The target is a [ribosomal protein bS18]-alanine N-acetyltransferase from an unclassified member of the Bacillota, an enzyme that acetylates the N-terminus of a ribosomal protein. The site considered here spans a helix, several strands and the loops around them, and mixes aromatic side chains with charged ones.

Target sequence: MIIRAMNEQDIDEVLLLEKELFTAPWNREHFLFELNENPFSLCLVGTVNDRIIAASCAWIIYDRAEISTIGVHKSHQRKGYARTMLDKIHRHAAMNGVHQIFLEVRVSNQPAIALYESYGYKITKVRKNYYSDNHEDAYEMMAEVKKLVR

Starting design, a minibinder of 92 residues: EEEEEKIFKQLAERFYSLLAKLAELGLDEIVEYFLEELEDIVSDDSDSIEQKIEKFAKLYFEILKFYRKYMHNNDGNDFVFFRPPHHEEIIE

Folding the sequences together gives this model.
Amino acid sequence: MIIRAMNEQDIDEVLLLEKELFTAPWNREHFLFELNENPFSLCLVGTVNDRIIAASCAWIIYDRAEISTIGVHKSHQRKGYARTMLDKIHRHAAMNGVHQIFLEVRVSNQPAIALYESYGYKITKVRKNYYSDNHEDAYEMMAEVKKLVR
Amino acid sequence: EEEEEKIFKQLAERFYSLLAKLAELGLDEIVEYFLEELEDIVSDDSDSIEQKIEKFAKLYFEILKFYRKYMHNNDGNDFVFFRPPHHEEIIE
Repeated sequence: MIIRAMNEQDIDEVLLLEKELFTAPWNREHFLFELNENPFSLCLVGTVNDRIIAASCAWIIYDRAEISTIGVHKSHQRKGYARTMLDKIHRHAAMNGVHQIFLEVRVSNQPAIALYESYGYKITKVRKNYYSDNHEDAYEMMAEVKKLVR
Repeated sequence: EEEEEKIFKQLAERFYSLLAKLAELGLDEIVEYFLEELEDIVSDDSDSIEQKIEKFAKLYFEILKFYRKYMHNNDGNDFVFFRPPHHEEIIE
């Protein structure tokens, strides 16, 4: 899998990925905002045979970063690609001097929680009634960013 | 210190740009909420500039989450409670 920066020409293919992964996918306006209006955004795609099979967006400001979305195509899951996307995000954060990365995840999403824990994320707090669709709580999770060896 | 001032300025520019978008959408109570939160950060004399930047970055992430949630649910759903939008990661 080759990871590169997302651009506007990728959005149509990313939207197809979103529709396959989520019942409430991001739309074009979400991605256009991240690409054109949020200077603190890091949006990435992962490709195999020139096809987008993974996408992510993260926010990096000063010493703080947060993963806002990450997904891998169902036909390419369980191949370590989500960890590869996380590695790239953590490497960018380290290069920008960030020490900690945060994310939110549904308390019911045990597979995602297990992945994040195995990567080094820990639950730091509970956000009550965080998700609008079912009023589900979210775990806020945090991982420390490893310094790059030189 | 000069670097911290630049970061604070950039945060402020982006934060007010998002407030303007929310105001254009008629979300005046939400705009007031975020302005009050920023005033609380700015007016806390016990905080260093670095601590104010950390709090402001958190506030900026919250307005981003709210704006994203609004765009996601804009197809006829009313916002009853403040909730930032977020997609669940599905990783197996």

The binder meets the site with its first and third helices. All structures and binding outcomes here are predictions from modelled complexes, not measurements. Each round makes one or more substitutions in the working design, meaning the best design so far, and is judged against it.

Round 1 is E54K+V80E. Neither binder E54, in helix 3, nor V80, in a loop, keeps steady contact with the target. With both substitutions installed, the design is predicted to be a superior binder, and it becomes the working design. The new K54 lies against target Y62 and D63. The binder also shifts, losing the contacts of its A57, K58 and E62 with target I61, R64 and R127, respectively. Lysine plausibly suits the acidic D63 better than glutamate does, though its effect cannot be separated from that of V80E, which still makes no steady contact.

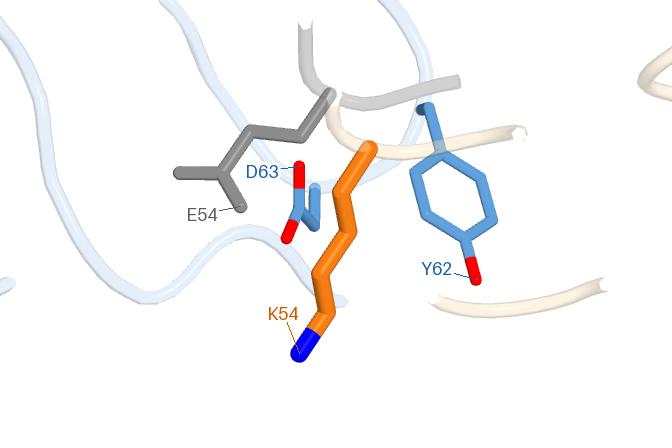
E54K beside target Y62 and D63, with the old side chain in gray, the new one in orange and target residues in blue. Each close-up shows one of several predicted models, with close polar atoms joined by dashes; the text follows the consensus of the predictions, so the two can differ.

Round 2 is K65Q+E89K+E92R. Binder K65, in helix 3, rests on target W59 and forms salt bridges with target E66 and E104, close to the like-charged R127. Binder E89 and E92 are loop residues without steady partners. For this variant, predicted binding deteriorates sharply, and the substitutions are dropped. The binder cannot be placed with confidence, so its new contacts are unknown. A likely cause is that neutral glutamine cannot replace the salt bridges, although the two charge reversals may contribute.

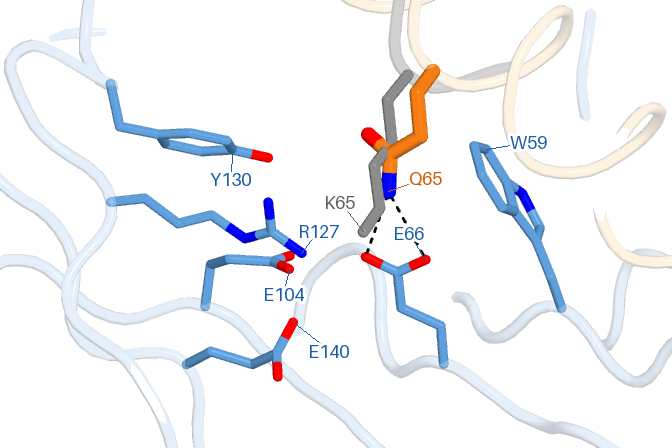
K65Q with target W59, E66, E104 and R127.

Round 3 is Y60K+L64V, both in helix 3. Binder Y60 lies against target F40 and I61, and binder L64 against target F33 and W59. The change is predicted to hurt binding badly, and the working design stands. Again, no reliable arrangement of the complex emerges. Putting a charge on a hydrophobic patch while shortening a neighbouring side chain probably undermines the packing, but the two effects are not separated.

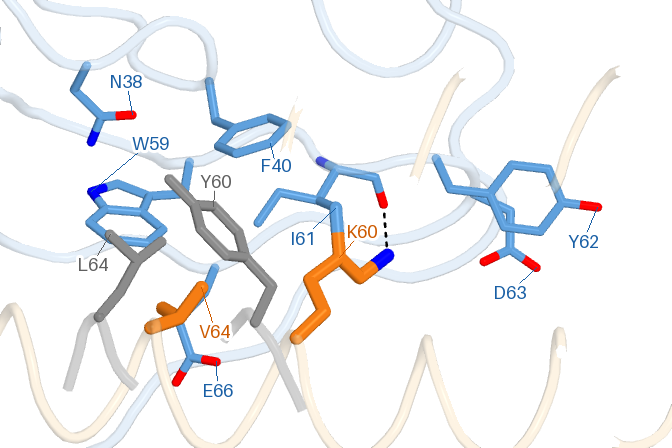
Y60K+L64V with target residues including N38, F40, W59 and I61.

Round 4 is M71I. Binder M71, near the end of helix 3, touches E29 and H30 on the target's helix. With M71I in place, modelled binding is stronger than for the working design, so it is carried forward. Isoleucine keeps the same partners, but the binder settles differently: its K21 reaches target F33, and its Y67 and R68 gain hydrogen bonds to target E29 and S68, respectively. The gain belongs to this one substitution, perhaps because a shorter, less flexible side chain lets the helix seat more snugly.

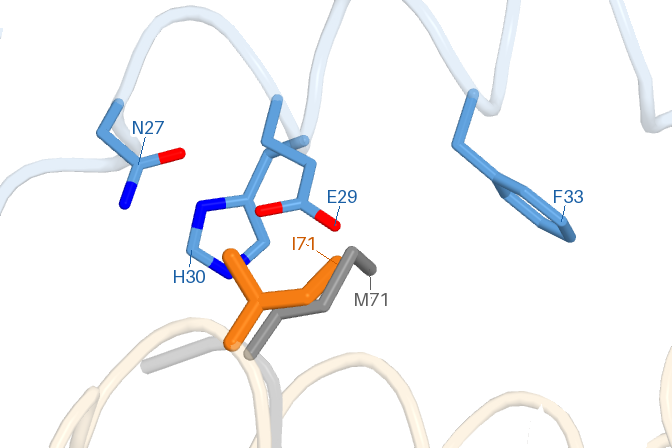
M71I with target N27, E29, H30 and F33.

Round 5 is Y60V+I91E. Binder Y60 covers target F40 and I61, while the loop residue I91 at this stage touches target T124 and K125. The variant shows greatly reduced binding in the prediction and is set aside. V60 reaches I61 but not F40, and E91 has no steady partner. The binder moves, losing the hydrogen bond from its Y67 to target E29 and a salt bridge from its R68 to target E104. Both replacements of Y60 accompany large losses, which suggests that this patch needs a broad ring, although neither is made alone.

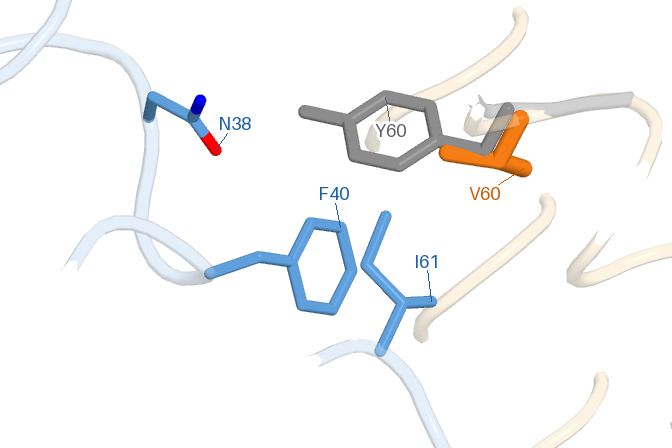
Y60V with target N38, F40 and I61.

Round 6 is K58V+Y67I, both in helix 3. Binder K58 now has no lasting contact, whereas Y67 leans on target F33 and hydrogen bonds to target E29. With this pair installed, the design is expected to prove a superior binder, and both are kept. V58 has no steady partner either, and I67 retains F33 without the hydrogen bond. As the binder shifts, its L64 gains target N38 and its I71 gains F33, while other contacts lapse, including that of its K21 with F33. Hydrophobic contact seems sufficient at position 67, but either substitution could supply the gain.

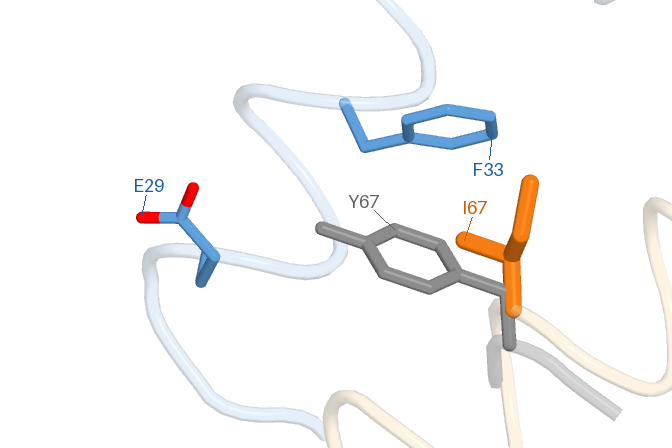
Y67I with target E29 and F33.

Round 7 is K69H+H72Q+P84H. In helix 3, binder K69 only grazes target Y130, and binder H72 sits against target A24 and H30. The loop residue P84 has no steady contact. For this variant, computed binding improves, and all three substitutions join the working design. Q72 keeps H30 and hydrogen bonds to the backbone of target P25, while binder I71 gains a backbone hydrogen bond with target N27. H69 just brushes target S132, and H84 finds no partner. Glutamine's flexible amide may fit the target loop's backbone well, though the credit belongs to the group.

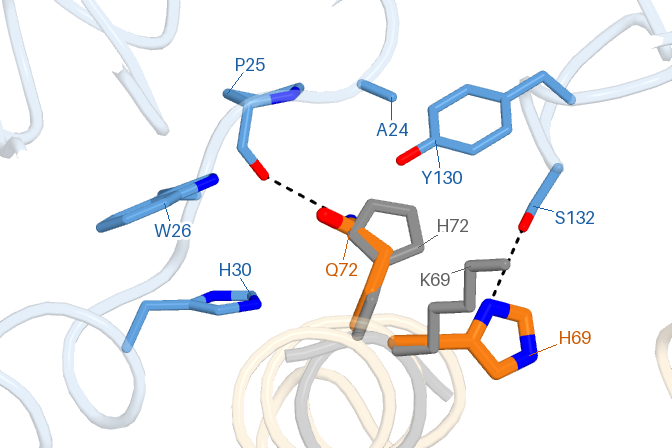
K69H+H72Q with target A24, P25, W26, H30, Y130 and S132.

Round 8 is L18M+I53L. Binder L18, in helix 1, touches target F33, and binder I53, in helix 3, touches target Y62. The change is predicted to hurt binding and is not kept. Both new residues retain those partners, and a shift even brings binder L11 onto target I61. The contacts do not explain the loss.

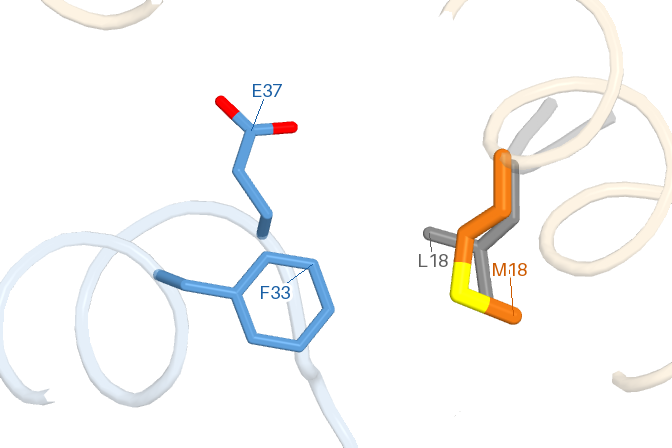
L18M with target F33 and E37.

Round 9 is I91E alone. In the present working design, this binder loop residue has no steady contact. With I91E in place, predicted binding is about the same, so the working design stays. E91 only skims target R127, probably too lightly to matter. This points toward Y60V as the cause of the loss in round 5, with the caution that I91 has target contacts to lose in that earlier design.

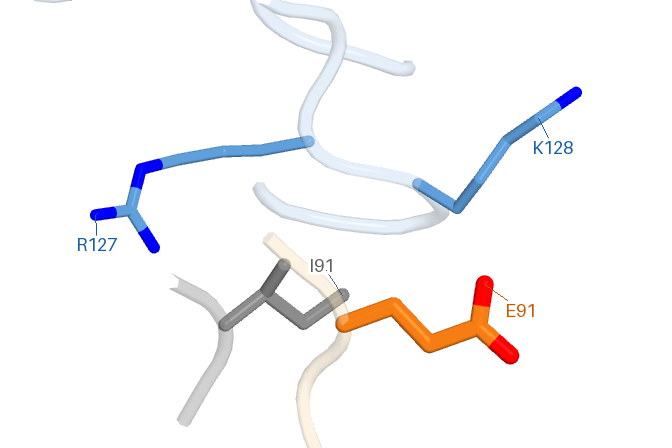
I91E with target R127 and K128.

Round 10 is N77H, at another binder loop position with no regular partner. The variant shows essentially unchanged binding in the prediction and is not adopted. Histidine makes no steady contact either, which is presumably why the exchange matters so little.

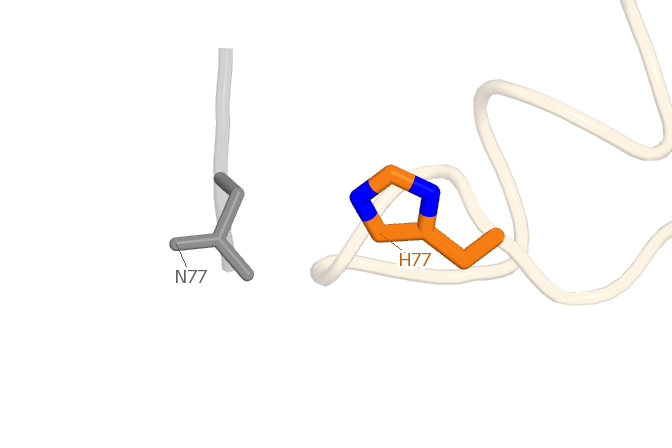
N77H, with the old binder laid onto the new pose and no target residue near enough to draw.

Round 11 is L11F+R68K. Binder L11, in helix 1, rests on target F40. Binder R68, in helix 3, lies against target W26 and W59, hydrogen bonds to target S68 and Y130, and makes a backbone hydrogen bond with target H30. With the pair installed, the design is expected to be an inferior binder, and it is discarded. F11 adds target I61 and Y62, but K68 keeps only W26 and the backbone bond, and binder K54 loses target D63. Lysine lacks arginine's flat group of hydrogen-bond donors, which may explain the loss, although the bulkier F11 could share the blame.

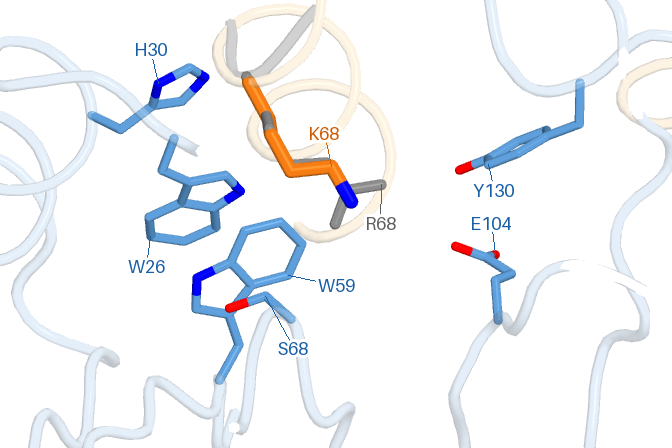
R68K with target W26, H30, W59, S68, E104 and Y130.

Round 12 is E3Y+E88A. Neither binder E3, early in helix 1, nor E88, in a loop, engages the target steadily. For this variant, predicted binding persists about unchanged, and neither substitution is retained. The binder shifts, yet neither new residue finds a partner, suggesting that these positions contribute little to the interface.

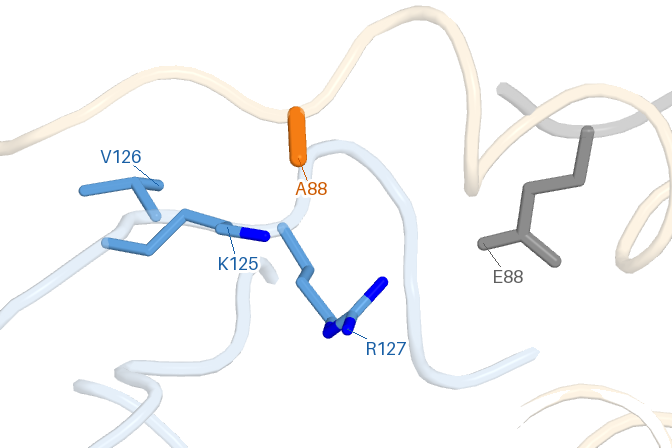
E88A with target K125, V126 and R127, the old binder laid onto the new pose.

Round 13 is L11Y+K65E. Binder L11 touches target F40, and binder K65 still rests on target W59 while pairing with target E66 and E104. The change is predicted to hurt binding severely and is rejected. Y11 adds contacts with target I61 and Y62, including a hydrogen bond to the Y62 backbone. E65 keeps W59 and pairs with target R127, but now sits beside two like charges. Binder R68 gains a salt bridge to target E66 and loses target S68, and binder I7 loses Y62. Together with round 2, this suggests that position 65 needs a positive charge. However, both variants with a ring at position 11 also fare worse, so crowding there may contribute.

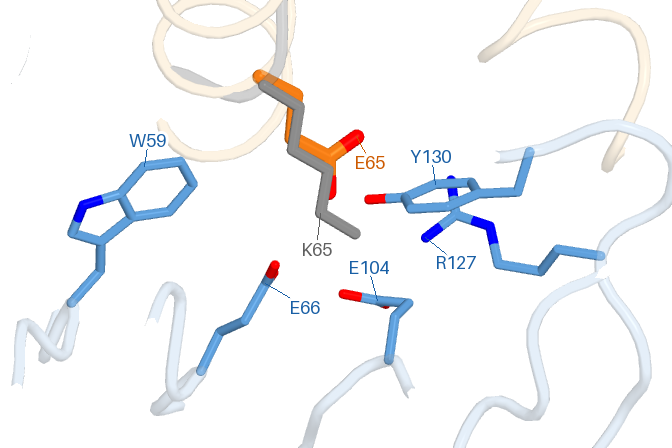
K65E with target W59, E66, E104, R127 and Y130.

Round 14 is E88M, at a binder loop position without a steady contact. With E88M in place, modelled binding is about the same as for the working design, which is left as it is. Methionine also finds no partner, so its hydrophobic surface apparently goes unused.

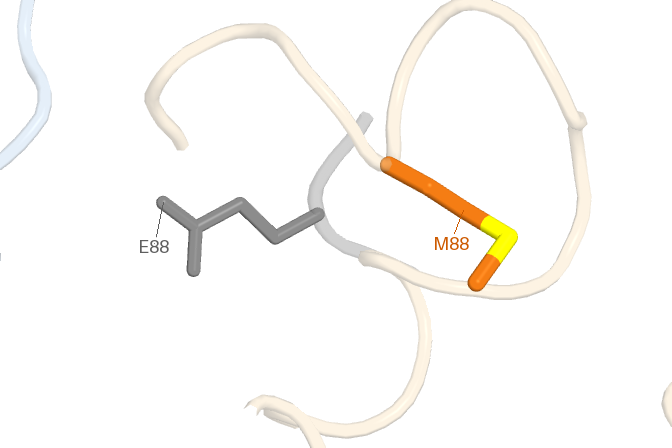
E88M, with the old binder laid onto the new pose and no target residue close enough to show.

Round 15 is N77H+I91E, combining two binder loop positions that lack lasting contacts. The variant shows about unchanged binding in the prediction and is not carried forward. The binder shifts, but neither new residue engages the target, in keeping with the neutral result for each alone.

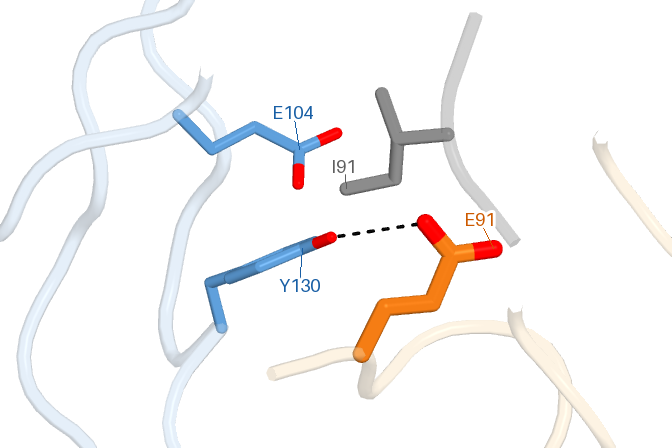
I91E with target E104 and Y130, the old binder laid onto the new pose.

The best design overall is the one from round 7, carrying E54K+K58V+Y67I+K69H+M71I+H72Q+V80E+P84H. It is predicted to bind far better than the starting design, and its interface is modelled with confidence.

Final sequence: EEEEEKIFKQLAERFYSLLAKLAELGLDEIVEYFLEELEDIVSDDSDSIEQKIKKFAVLYFEILKFIRHYIQNNDGNDFEFFRHPHHEEIIE

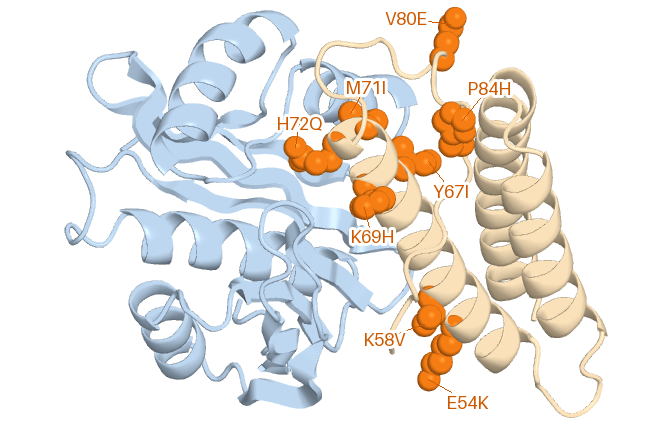
The whole final complex, with the target in pale blue, the binder in pale orange and the side chains that differ from the start as orange spheres.

Against this target, the predictions favor an interface carried mainly by helix 3. At its centre are large hydrophobic residues: binder Y60 on target F40 and I61, binder F61 across the strand residues around target W59, and binder L64 against target F33 and W59. Next to these, the predictions favor lysine at 65, facing target E66 and E104, and arginine at 68, which combines aromatic contacts with hydrogen bonds. Isoleucine at 71 is the one gain traced to a single substitution, while lysine at 54, isoleucine at 67 and glutamine at 72 are favored as members of groups. Helix 1 gives support through I7, L11, R14 and L18, with K21 forming a salt bridge to target E37.

On the evidence of combined substitutions, the predictions disfavor removing or reversing the charge at 65, a small or charged residue at 60, valine at 64, lysine at 68, a ring at 11 and the pair L18M+I53L. The substitutions tested at loop positions 77, 88 and 91 offer no predicted gain, so the favored course is to preserve the hydrophobic and positively charged centre of helix 3 and refine the fit toward its ends.